A small protein whose aliphatic side chains lie among lysines, glutamates and asparagines poses a problem of balance. A binder needs to bury nonpolar surface, yet every polar group it takes out of water needs a new partner. The target here is such a protein, translation initiation factor IF-1 from Aster yellows witches'-broom phytoplasma, and the binder is a nanobody (VHH). All structures and binding effects below are computed, and only experiment could confirm them.

Target sequence: MSKNNLNETESKIEIEAKVVELLSNDKFKVELPNKKTIIAYVSGKIRINNIRILPGDKVRIELSPYYPTQARITYRFK

Starting nanobody: EVQLVESGGGLVQAGGSLRLSCVASGIDASVDMMAWYRQPPGNERDWVATIVFEKLFYADSVKGRFTVSRDNAKNTLYLQMNSLEPEDTATYYCWDILRRIWGQGTLVTVSS

Here is the predicted structure of the unmutated complex.
Amino acid sequence: MSKNNLNETESKIEIEAKVVELLSNDKFKVELPNKKTIIAYVSGKIRINNIRILPGDKVRIELSPYYPTQARITYRFK
Amino acid sequence: EVQLVESGGGLVQAGGSLRLSCVASGIDASVDMMAWYRQPPGNERDWVATIVFEKLFYADSVKGRFTVSRDNAKNTLYLQMNSLEPEDTATYYCWDILRRIWGQGTLVTVSS
């Protein structure tokens, strides 16, 4: 029973942020538009493509509106 | 350090209304990215609603009956609950998304 019919319509919240600090290979402190910082984790797509993320980079993060406890970096802007 | 304090809970009859408040206090406190959860007696904590900047999201069970708003000048988040049903009986919590902190909760009891 791997399909959860009602859960597949979940919206994602996308926010542009700026990387301010590398905490570990997969974990970064990023600054949101309101100047507050959060911890965000790189997505598998970032990791698989060997995209390096450095302080100062602009990134896109995603949150779930249902369980907004984890932010994931899904894209690095040029 | 930021603290969240909910208030406004109480006993209300089915069909009634209640407005909850969540005040965020402390250095750099804000209510830009917040959520409401509720925990019915003896059950798990369930998601109710989320506000991220200007975007609002609601659980299907409360959509149309509950409305989230905020007053940024007072760092206060509100939950307006209308057409209350006994199933809405729970302790209601606000949650700071970025800091991952909970308030202490406010009890809402809806009687038949």
């Amino acid at each position: 029973m791997s399909k959860n019919n009602l859960n597949e319509t979940e919206s994602k919240i996308e926010i542009e942020a700026k990387v301010v600090e590398l905490l570990s290979n997969d974990k970064f402190k990023v600054e949101l538009p309101n100047k507050k910082t959060i911890i965000a984790y790189v997505s598998g797509k970032i990791r698989i493509n060997n995209i390096r993320i450095l302080p100062g980079d602009k990134v896109r993060i995603e949150l779930s509106p249902y369980y907004p406890t984890q932010a994931r970096i899904t894209y690095r802007f040029k | 350090e930021v603290q969240l304090v909910e208030s406004g809970g109480g006993l209300v009859q089915a069909g009634g209304s209640l407005r909850l408040s969540c005040v965020a206090s402390g250095i750099d406190a804000s209510v830009d990215m917040m959520a409401w959860y509720r925990q019915p007696p003896g059950n798990e904590r369930d998601w109710v609603a989320t506000i991220v900047f200007e975007k609002l999201f609601y659980a299907d069970s409360v959509k149309g009956r509950f409305t989230v708003s905020r007053d940024n000048a007072k760092n206060t988040l509100y939950l307006q609950m209308n057409s209350l049903e006994p199933e809405d009986t729970a302790t209601y919590y606000c949650w700071d998304i970025l800091r991952r902190i909970w308030g202490q909760g406010t009890l809402v009891t809806v009687s038949s």

Residues are numbered sequentially along each chain, not by an antibody scheme. The starting nanobody, for which the calculation finds no reliable binding geometry, is the running best until a candidate outscores it.

The first candidate, Ser30Ala/Arg100Gln, scores about level with the start. It removes a hydroxyl from CDR1 and a positive charge from CDR3, but the nanobody still has no settled place on the target. Neither edit is kept.

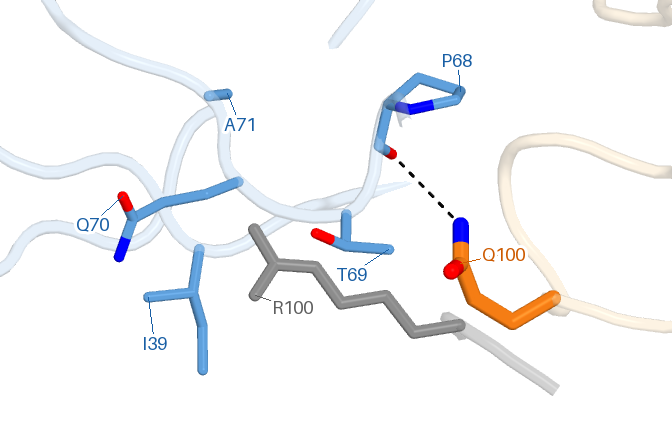
Arg100Gln near target Pro68, Thr69 and Gln70, with the old side chain in gray, the new one in orange and target residues in blue. Throughout, dashed lines are the polar contacts of just the one model drawn; a bond that most other predictions lack is treated as absent in the text.

Phe53Glu/Arg100Asn is disfavored by the calculation. An aromatic ring in CDR2 becomes a carboxylate, and the CDR3 arginine becomes a short amide. Neither design docks convincingly, so no contact can explain the decline.

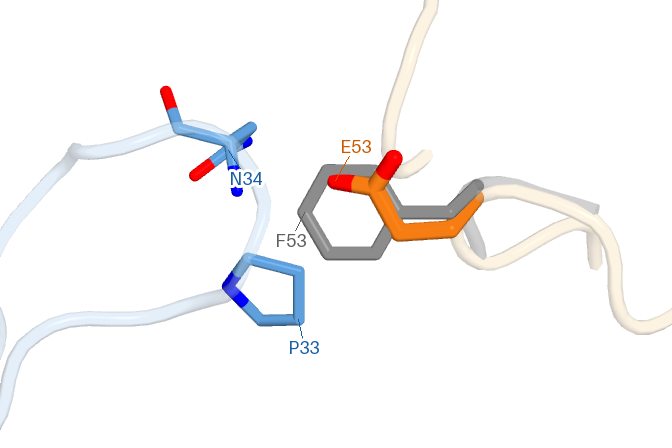
Phe53Glu beside target Pro33 and Asn34, with the old binder laid onto the new pose.

With Asp32Gly/Phe57Met, predicted binding is essentially unchanged. CDR1 loses an acid, and CDR2 trades a ring for a flexible but still sizeable side chain. The binding geometry remains undefined, and the start stays in place.

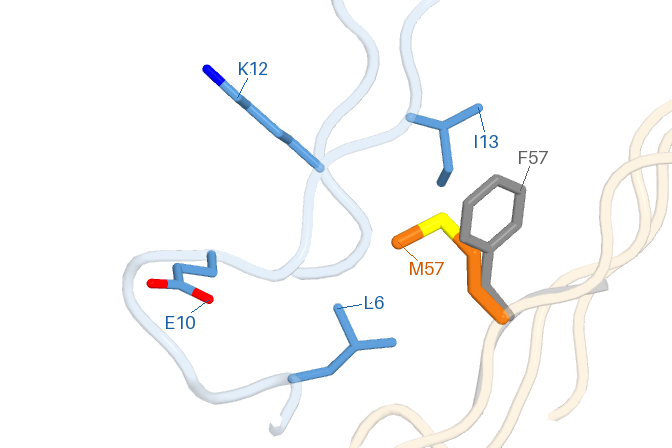
Phe57Met with target Leu6, Glu10, Lys12 and Ile13, the old binder superposed on the new pose.

Asp28Phe scores below the running best. A large hydrophobic group replaces a small acid in CDR1 without giving the nanobody a dependable position, so the structural cause is unknown.

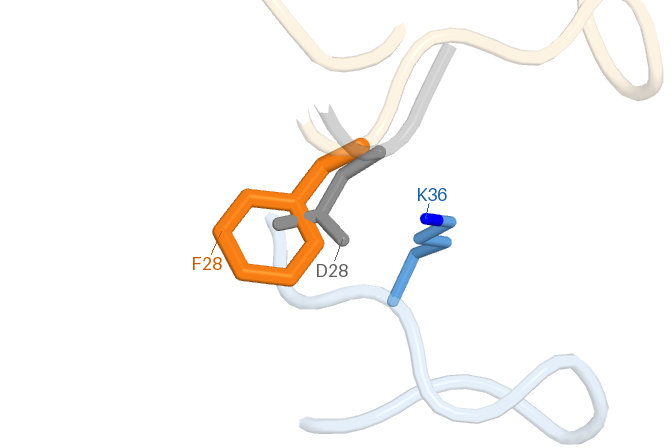
Asp28Phe beside target Lys36.

Asp28Tyr is also a poorer predicted binder than the start, and its placement is just as uncertain. With or without a hydroxyl, an aromatic ring seems to suit this position less than aspartate does. Asp28 stays.

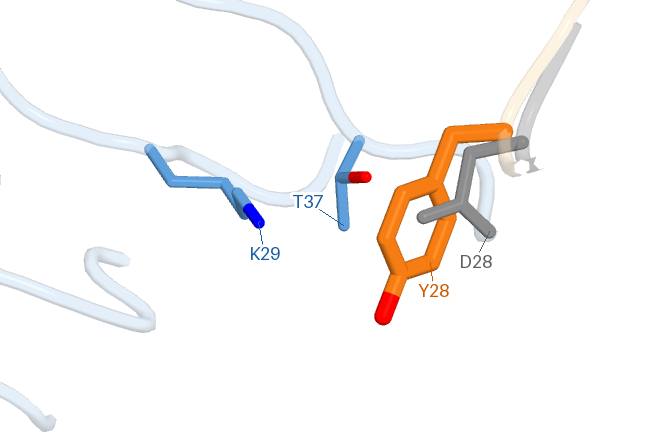
Asp28Tyr with target Lys29 and Thr37, the old binder laid onto the new pose.

Thr50Val is neither favored nor disfavored. It swaps a hydroxyl for a methyl in CDR2 while preserving the branched shape. No clear binding mode emerges, and the edit is not carried forward.

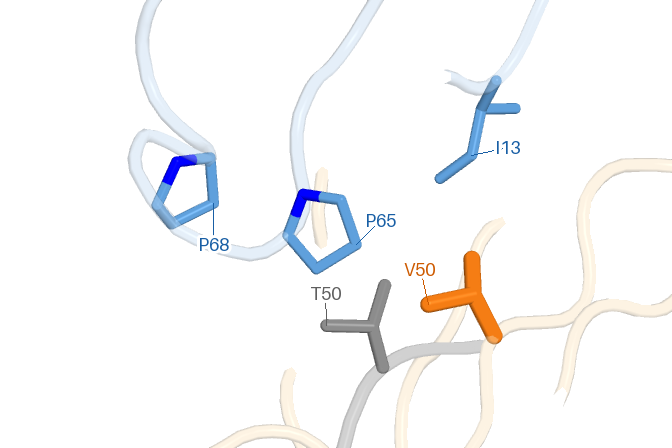
Thr50Val near target Ile13, Pro65 and Pro68.

Asp32Asn/Phe53Arg scores about the same as the running best. Neither Asn32 in CDR1 nor Arg53 in CDR2 keeps a consistent contact with the target, and the start offers no reliable contacts for comparison. Both edits are set aside.

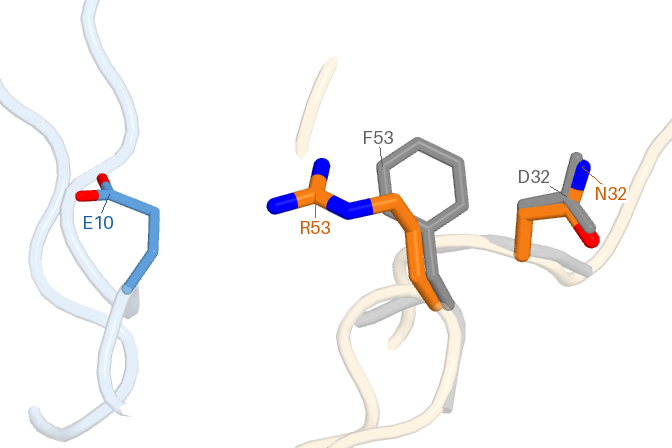
Phe53Arg and Asp32Asn with target Glu10, the old binder superposed on the new pose.

Phe57Ala is favored by the calculation and becomes the running best. The nanobody now has a defined position, with Ala57 of CDR2 resting against target Ile13 and Pro65. Its CDR2 neighbors Val52 and Phe53 cover a nonpolar patch that includes target Ile15, Leu32 and Leu63. Because this is a lone edit, the gain belongs to it. A plausible reading is that the phenyl ring obstructs a close approach that a methyl group allows. That would also fit the lack of gain from the earlier candidate carrying the bulkier methionine here.

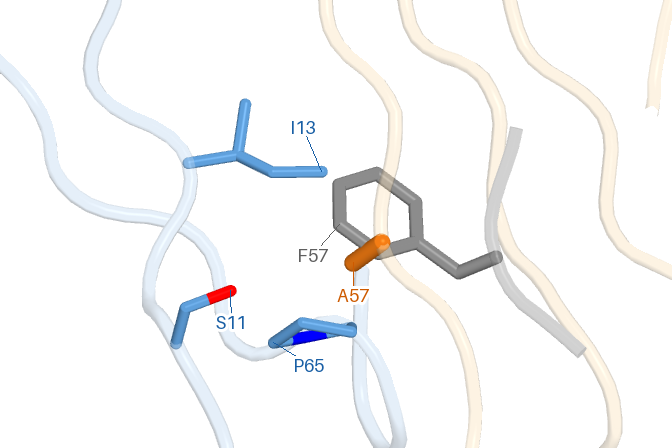
Phe57Ala with target Ser11, Ile13 and Pro65.

Val52Arg/Phe53Trp scores far below the new running best. Before the edits, Val52 nestles among target Ile13, Ile15 and Leu63, while Phe53 lies against target Ile15, Leu32, Pro33 and Asn34. Afterward the defined binding mode is gone. Placing a long, charged arginine among aliphatic side chains is probably costly, though the larger ring at 53 may contribute too.

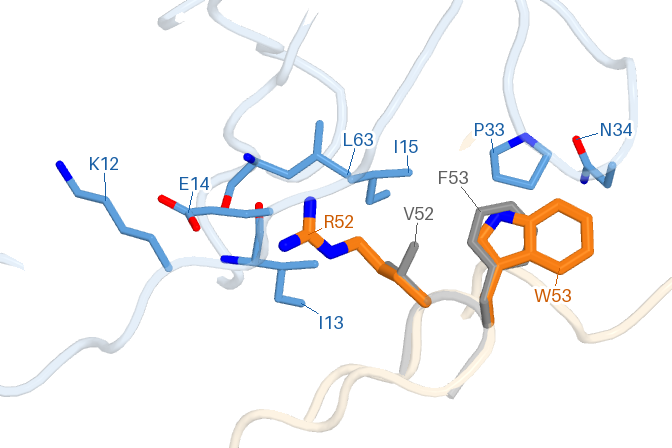
Val52Arg/Phe53Trp with target Ile13, Ile15, Pro33, Asn34 and Leu63, the variant laid onto the earlier design's pose.

For Thr50Glu/Phe53Leu/Leu98Ala, predicted binding is weaker. In the running best, Thr50 touches target Ile13 and Pro65 and hydrogen-bonds to that proline's backbone, and Leu98 of CDR3 leans on target Lys36 and Ile38. The candidate cannot be placed reliably. It puts a charge against nonpolar surface and shrinks hydrophobic side chains at 53 and 98, and any of these changes could be responsible.

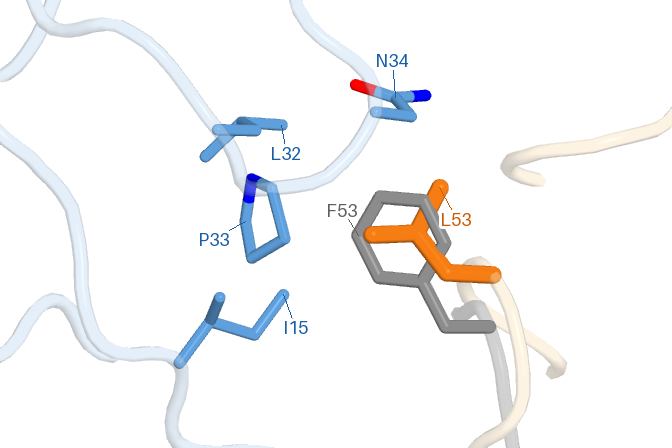
Phe53Leu with target Ile15, Leu32, Pro33 and Asn34.

Phe53Trp/Lys55Tyr/Arg100Lys is inferior by the score. The original Lys55 in CDR2 runs along target Ile13 and donates a hydrogen bond to the backbone of target Glu14, while Arg100 rests on target Thr69. The edited nanobody loses its settled geometry. Bulky rings at 53 and 55 may fit poorly, but their effects cannot be separated from each other or from the change at 100.

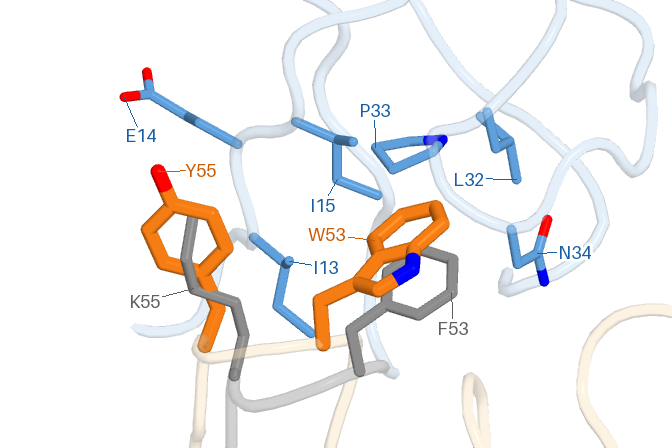
Phe53Trp and Lys55Tyr with target Ile13, Glu14, Ile15 and Leu32 through Asn34.

Lys55Arg/Leu98Asp is disfavored, leaving the Phe57Ala design as the running best. Again the binding mode dissolves. Arginine preserves the charge at 55 but changes the reach and shape of the group that meets the target Glu14 backbone. Aspartate at 98 might seem a partner for target Lys36, yet it gives up the hydrocarbon that leucine lays against that residue and target Ile38. Either change could account for the loss.

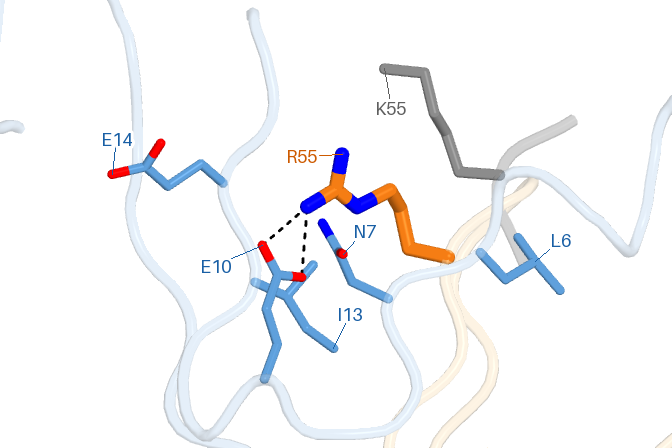
Lys55Arg with target Asn7, Glu10, Ile13 and Glu14.

Ile97Met/Arg100Lys scores level with the running best. The nanobody shifts on the target, with Met97 meeting target Pro68 as isoleucine did and Lys100 only grazing target Thr69. These conservative CDR3 edits appear to add nothing here, and they are not kept.

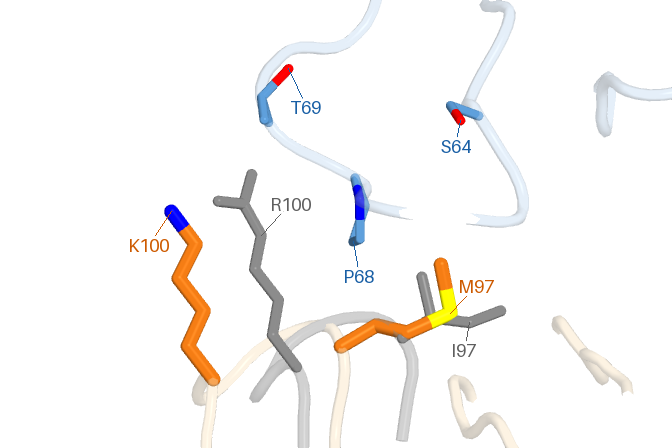
Ile97Met/Arg100Lys near target Ser64, Pro68 and Thr69.

Ala59Thr/Arg100Gln leaves predicted binding about where it was. Ala59 in CDR2 merely brushes target Asn4, and threonine finds no lasting partner. Gln100 maintains the contact with target Thr69, suggesting that this contact does not need a positive charge. Elsewhere, binder Phe53 parts from target Leu32. The running best is unchanged.

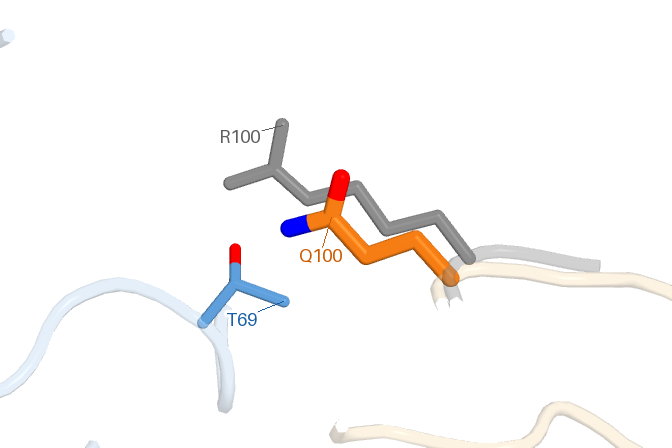
Arg100Gln beside target Thr69.

Thr50Ile/Leu98Ile/Arg100Lys is a far better predicted binder, and all three edits are carried forward. Ile50 gives up threonine's hydrogen bond to the target Pro65 backbone but stays against target Ile13 and Pro65, now with a wholly nonpolar side chain. Ile98 retains target Lys36 and Ile38 and also reaches Leu32. Lys100 stays on target Thr69 and adds a hydrogen bond to its backbone.

The nanobody also shifts. In CDR1, the Asp28 backbone gains a hydrogen bond to target Lys36, and Asp32 gains one to target Asn34, while framework Tyr37 settles against target Pro68. In exchange, binder Phe53 leaves target Leu32 and binder Ile97 leaves target Pro68. The gain may come from better seating of the whole interface, and no single edit can claim it. Lys100 has already appeared in candidates that did not improve, and a nonpolar valine at 50 made no difference while Phe57 was present.

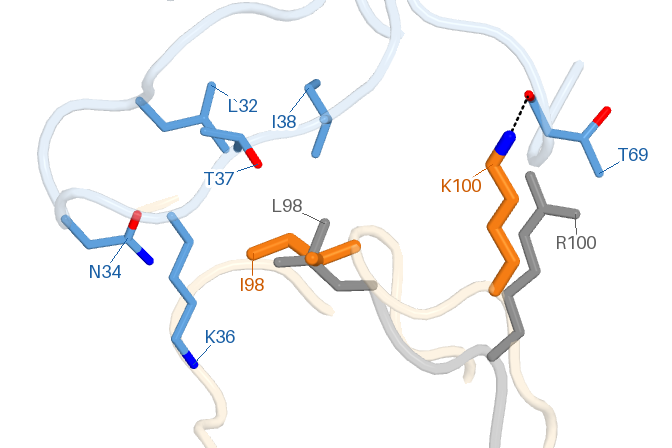
Leu98Ile and Arg100Lys with target Leu32, Lys36, Ile38 and Thr69.

Lys55His is strongly disfavored against this running best. Histidine still touches target Ile13, but it hydrogen-bonds to target Asn7 in place of the Glu14 backbone. The effects extend to CDR3, where Trp95 loses its hydrogen bond to the target Pro68 backbone and its contact with target Thr69, and Ile98 slips off target Leu32. Lysine's long chain and terminal ammonium group probably hold the interface in register in a way that the shorter ring cannot. The earlier candidates with tyrosine or arginine here are consistent with that idea.

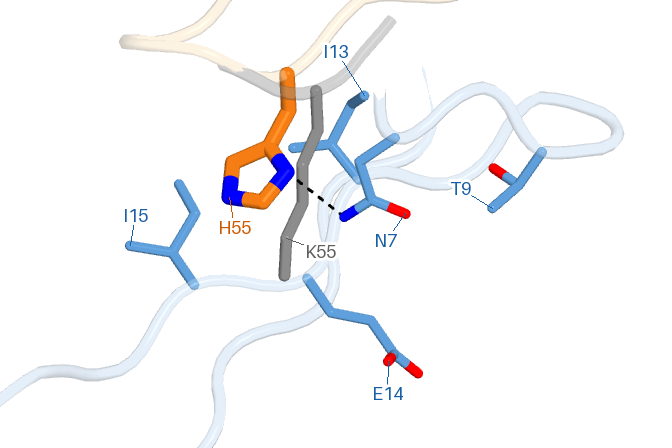
Lys55His with target Asn7, Thr9, Ile13 and Glu14.

With Asp28Asn/Ile97Val, predicted binding is much weaker. Residue 28 loses its backbone hydrogen bond to target Lys36 and now only skims it, while valine, one carbon smaller than isoleucine, no longer reaches target Leu63. Binder Asp32 and Trp47 lose their hydrogen bonds to target Asn34 and Tyr66, respectively, and binder Val52 also separates from Leu63. Removing a negative charge near a lysine and trimming a hydrophobic contact are both plausible causes. The edits are dropped.

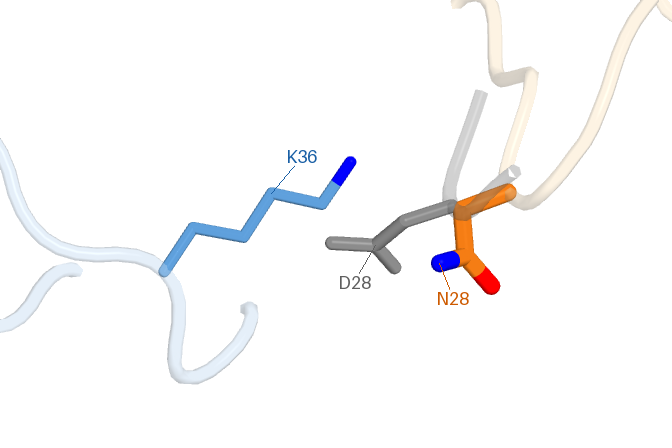
Asp28Asn beside target Lys36.

Ser30Asp/Leu56Tyr scores below the running best. Asp30 turns a marginal contact with target Lys36 into a salt bridge. In CDR2, however, Leu56 lies against target Leu6 and Glu8 and pairs its backbone with those of target Asn7 and Thr9. Tyrosine keeps that packing and touches Asn7 as well, but the backbone pairing survives only with Thr9. Binder Ile51, Val52 and Ala57 lose touch with target Leu6, Leu63 and Ser11, respectively. The salt bridge apparently does not make up for a looser CDR2, though neither edit is tested alone.

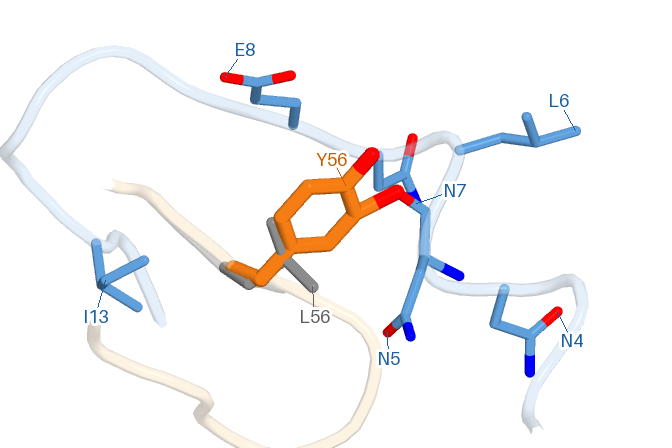
Leu56Tyr with target Asn4 through Glu8 and Ile13.

Glu54Leu/Arg99Glu is superior by the score and becomes the running best. Leu54 in CDR2 preserves the main-chain hydrogen bond to target Asn7, so its contacts reveal no advantage. In CDR3, Arg99 had held a positive charge close to target Lys36, whereas Glu99 makes no persistent contact. Relief of repulsion is therefore a reasonable explanation, though the two edits are not separated. The gain comes despite binder Ala57 losing contact with target Ser11, and binder Lys100 keeping only its hydrogen bond to target Thr69.

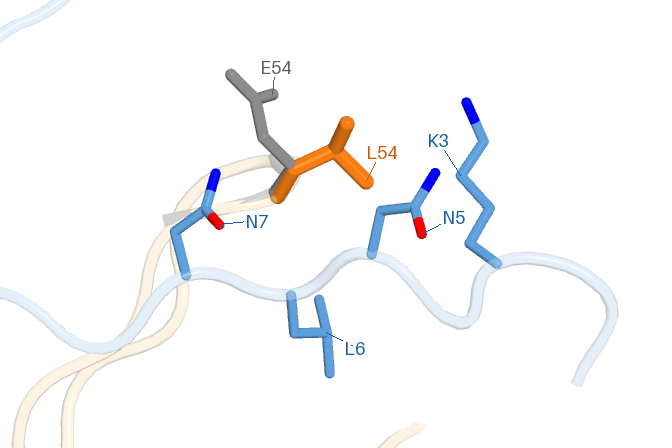
Glu54Leu with target Lys3, Asn5, Leu6 and Asn7.

The overall best design carries Thr50Ile/Glu54Leu/Phe57Ala/Leu98Ile/Arg99Glu/Arg100Lys. It scores far above the start, and its interface is predicted with confidence.

Final sequence: EVQLVESGGGLVQAGGSLRLSCVASGIDASVDMMAWYRQPPGNERDWVAIIVFLKLAYADSVKGRFTVSRDNAKNTLYLQMNSLEPEDTATYYCWDIIEKIWGQGTLVTVSS

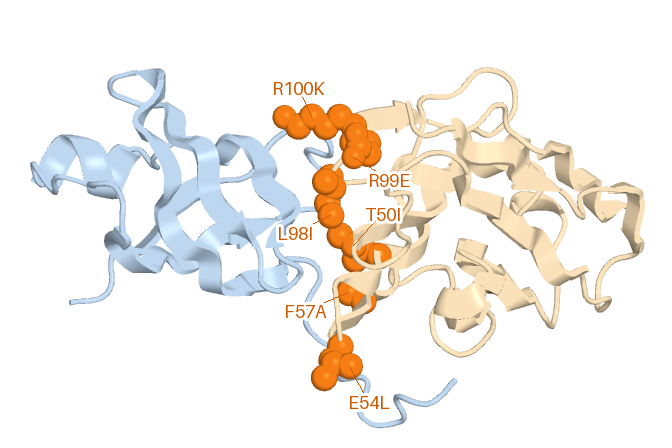
The whole final complex, with the target in pale blue, the binder in pale orange and the side chains that differ from the start as orange spheres.

Against this target, the predictions favor a hydrophobic center of closely fitted side chains. Binder Met33, Ile50, Val52, Phe53, Ile97 and Ile98 together cover target strand residues Ile13, Ile15, Leu32, Ile38 and Leu63. The favored combination has branched aliphatic residues at 50, 52, 97 and 98 and phenylalanine at 53. A small residue at 57 is the one improvement shown by a lone edit. Beside this center, framework Tyr37 and Trp47 and CDR3 Trp95, none of them varied, offer aromatic surface and hydrogen bonds to the target loop from Pro65 to Thr69.

Around the edge, the predictions favor polar contacts, many of them involving backbone. Binder residues 54 and 56 pair with the target's N-terminal loop at Asn7 and Thr9, and lysines at 55 and 100 reach the backbones of target Glu14 and Thr69, with the evidence for lysine much firmer at 55. Binder Asp28 and Asp32 meet target Lys36 and Asn34, and position 99 seems better without a positive charge near that lysine.

The clearest things to avoid are histidine at 55, phenylalanine at 57, and phenylalanine or tyrosine at 28. Candidates with combined edits also argue, less directly, against charges at 50, 52 or 98, larger rings at 53, tyrosine at 56, and neutralizing Asp28 while shortening Ile97. In these calculations, a new hydrogen bond or salt bridge does not pay when the surrounding packing and backbone contacts loosen.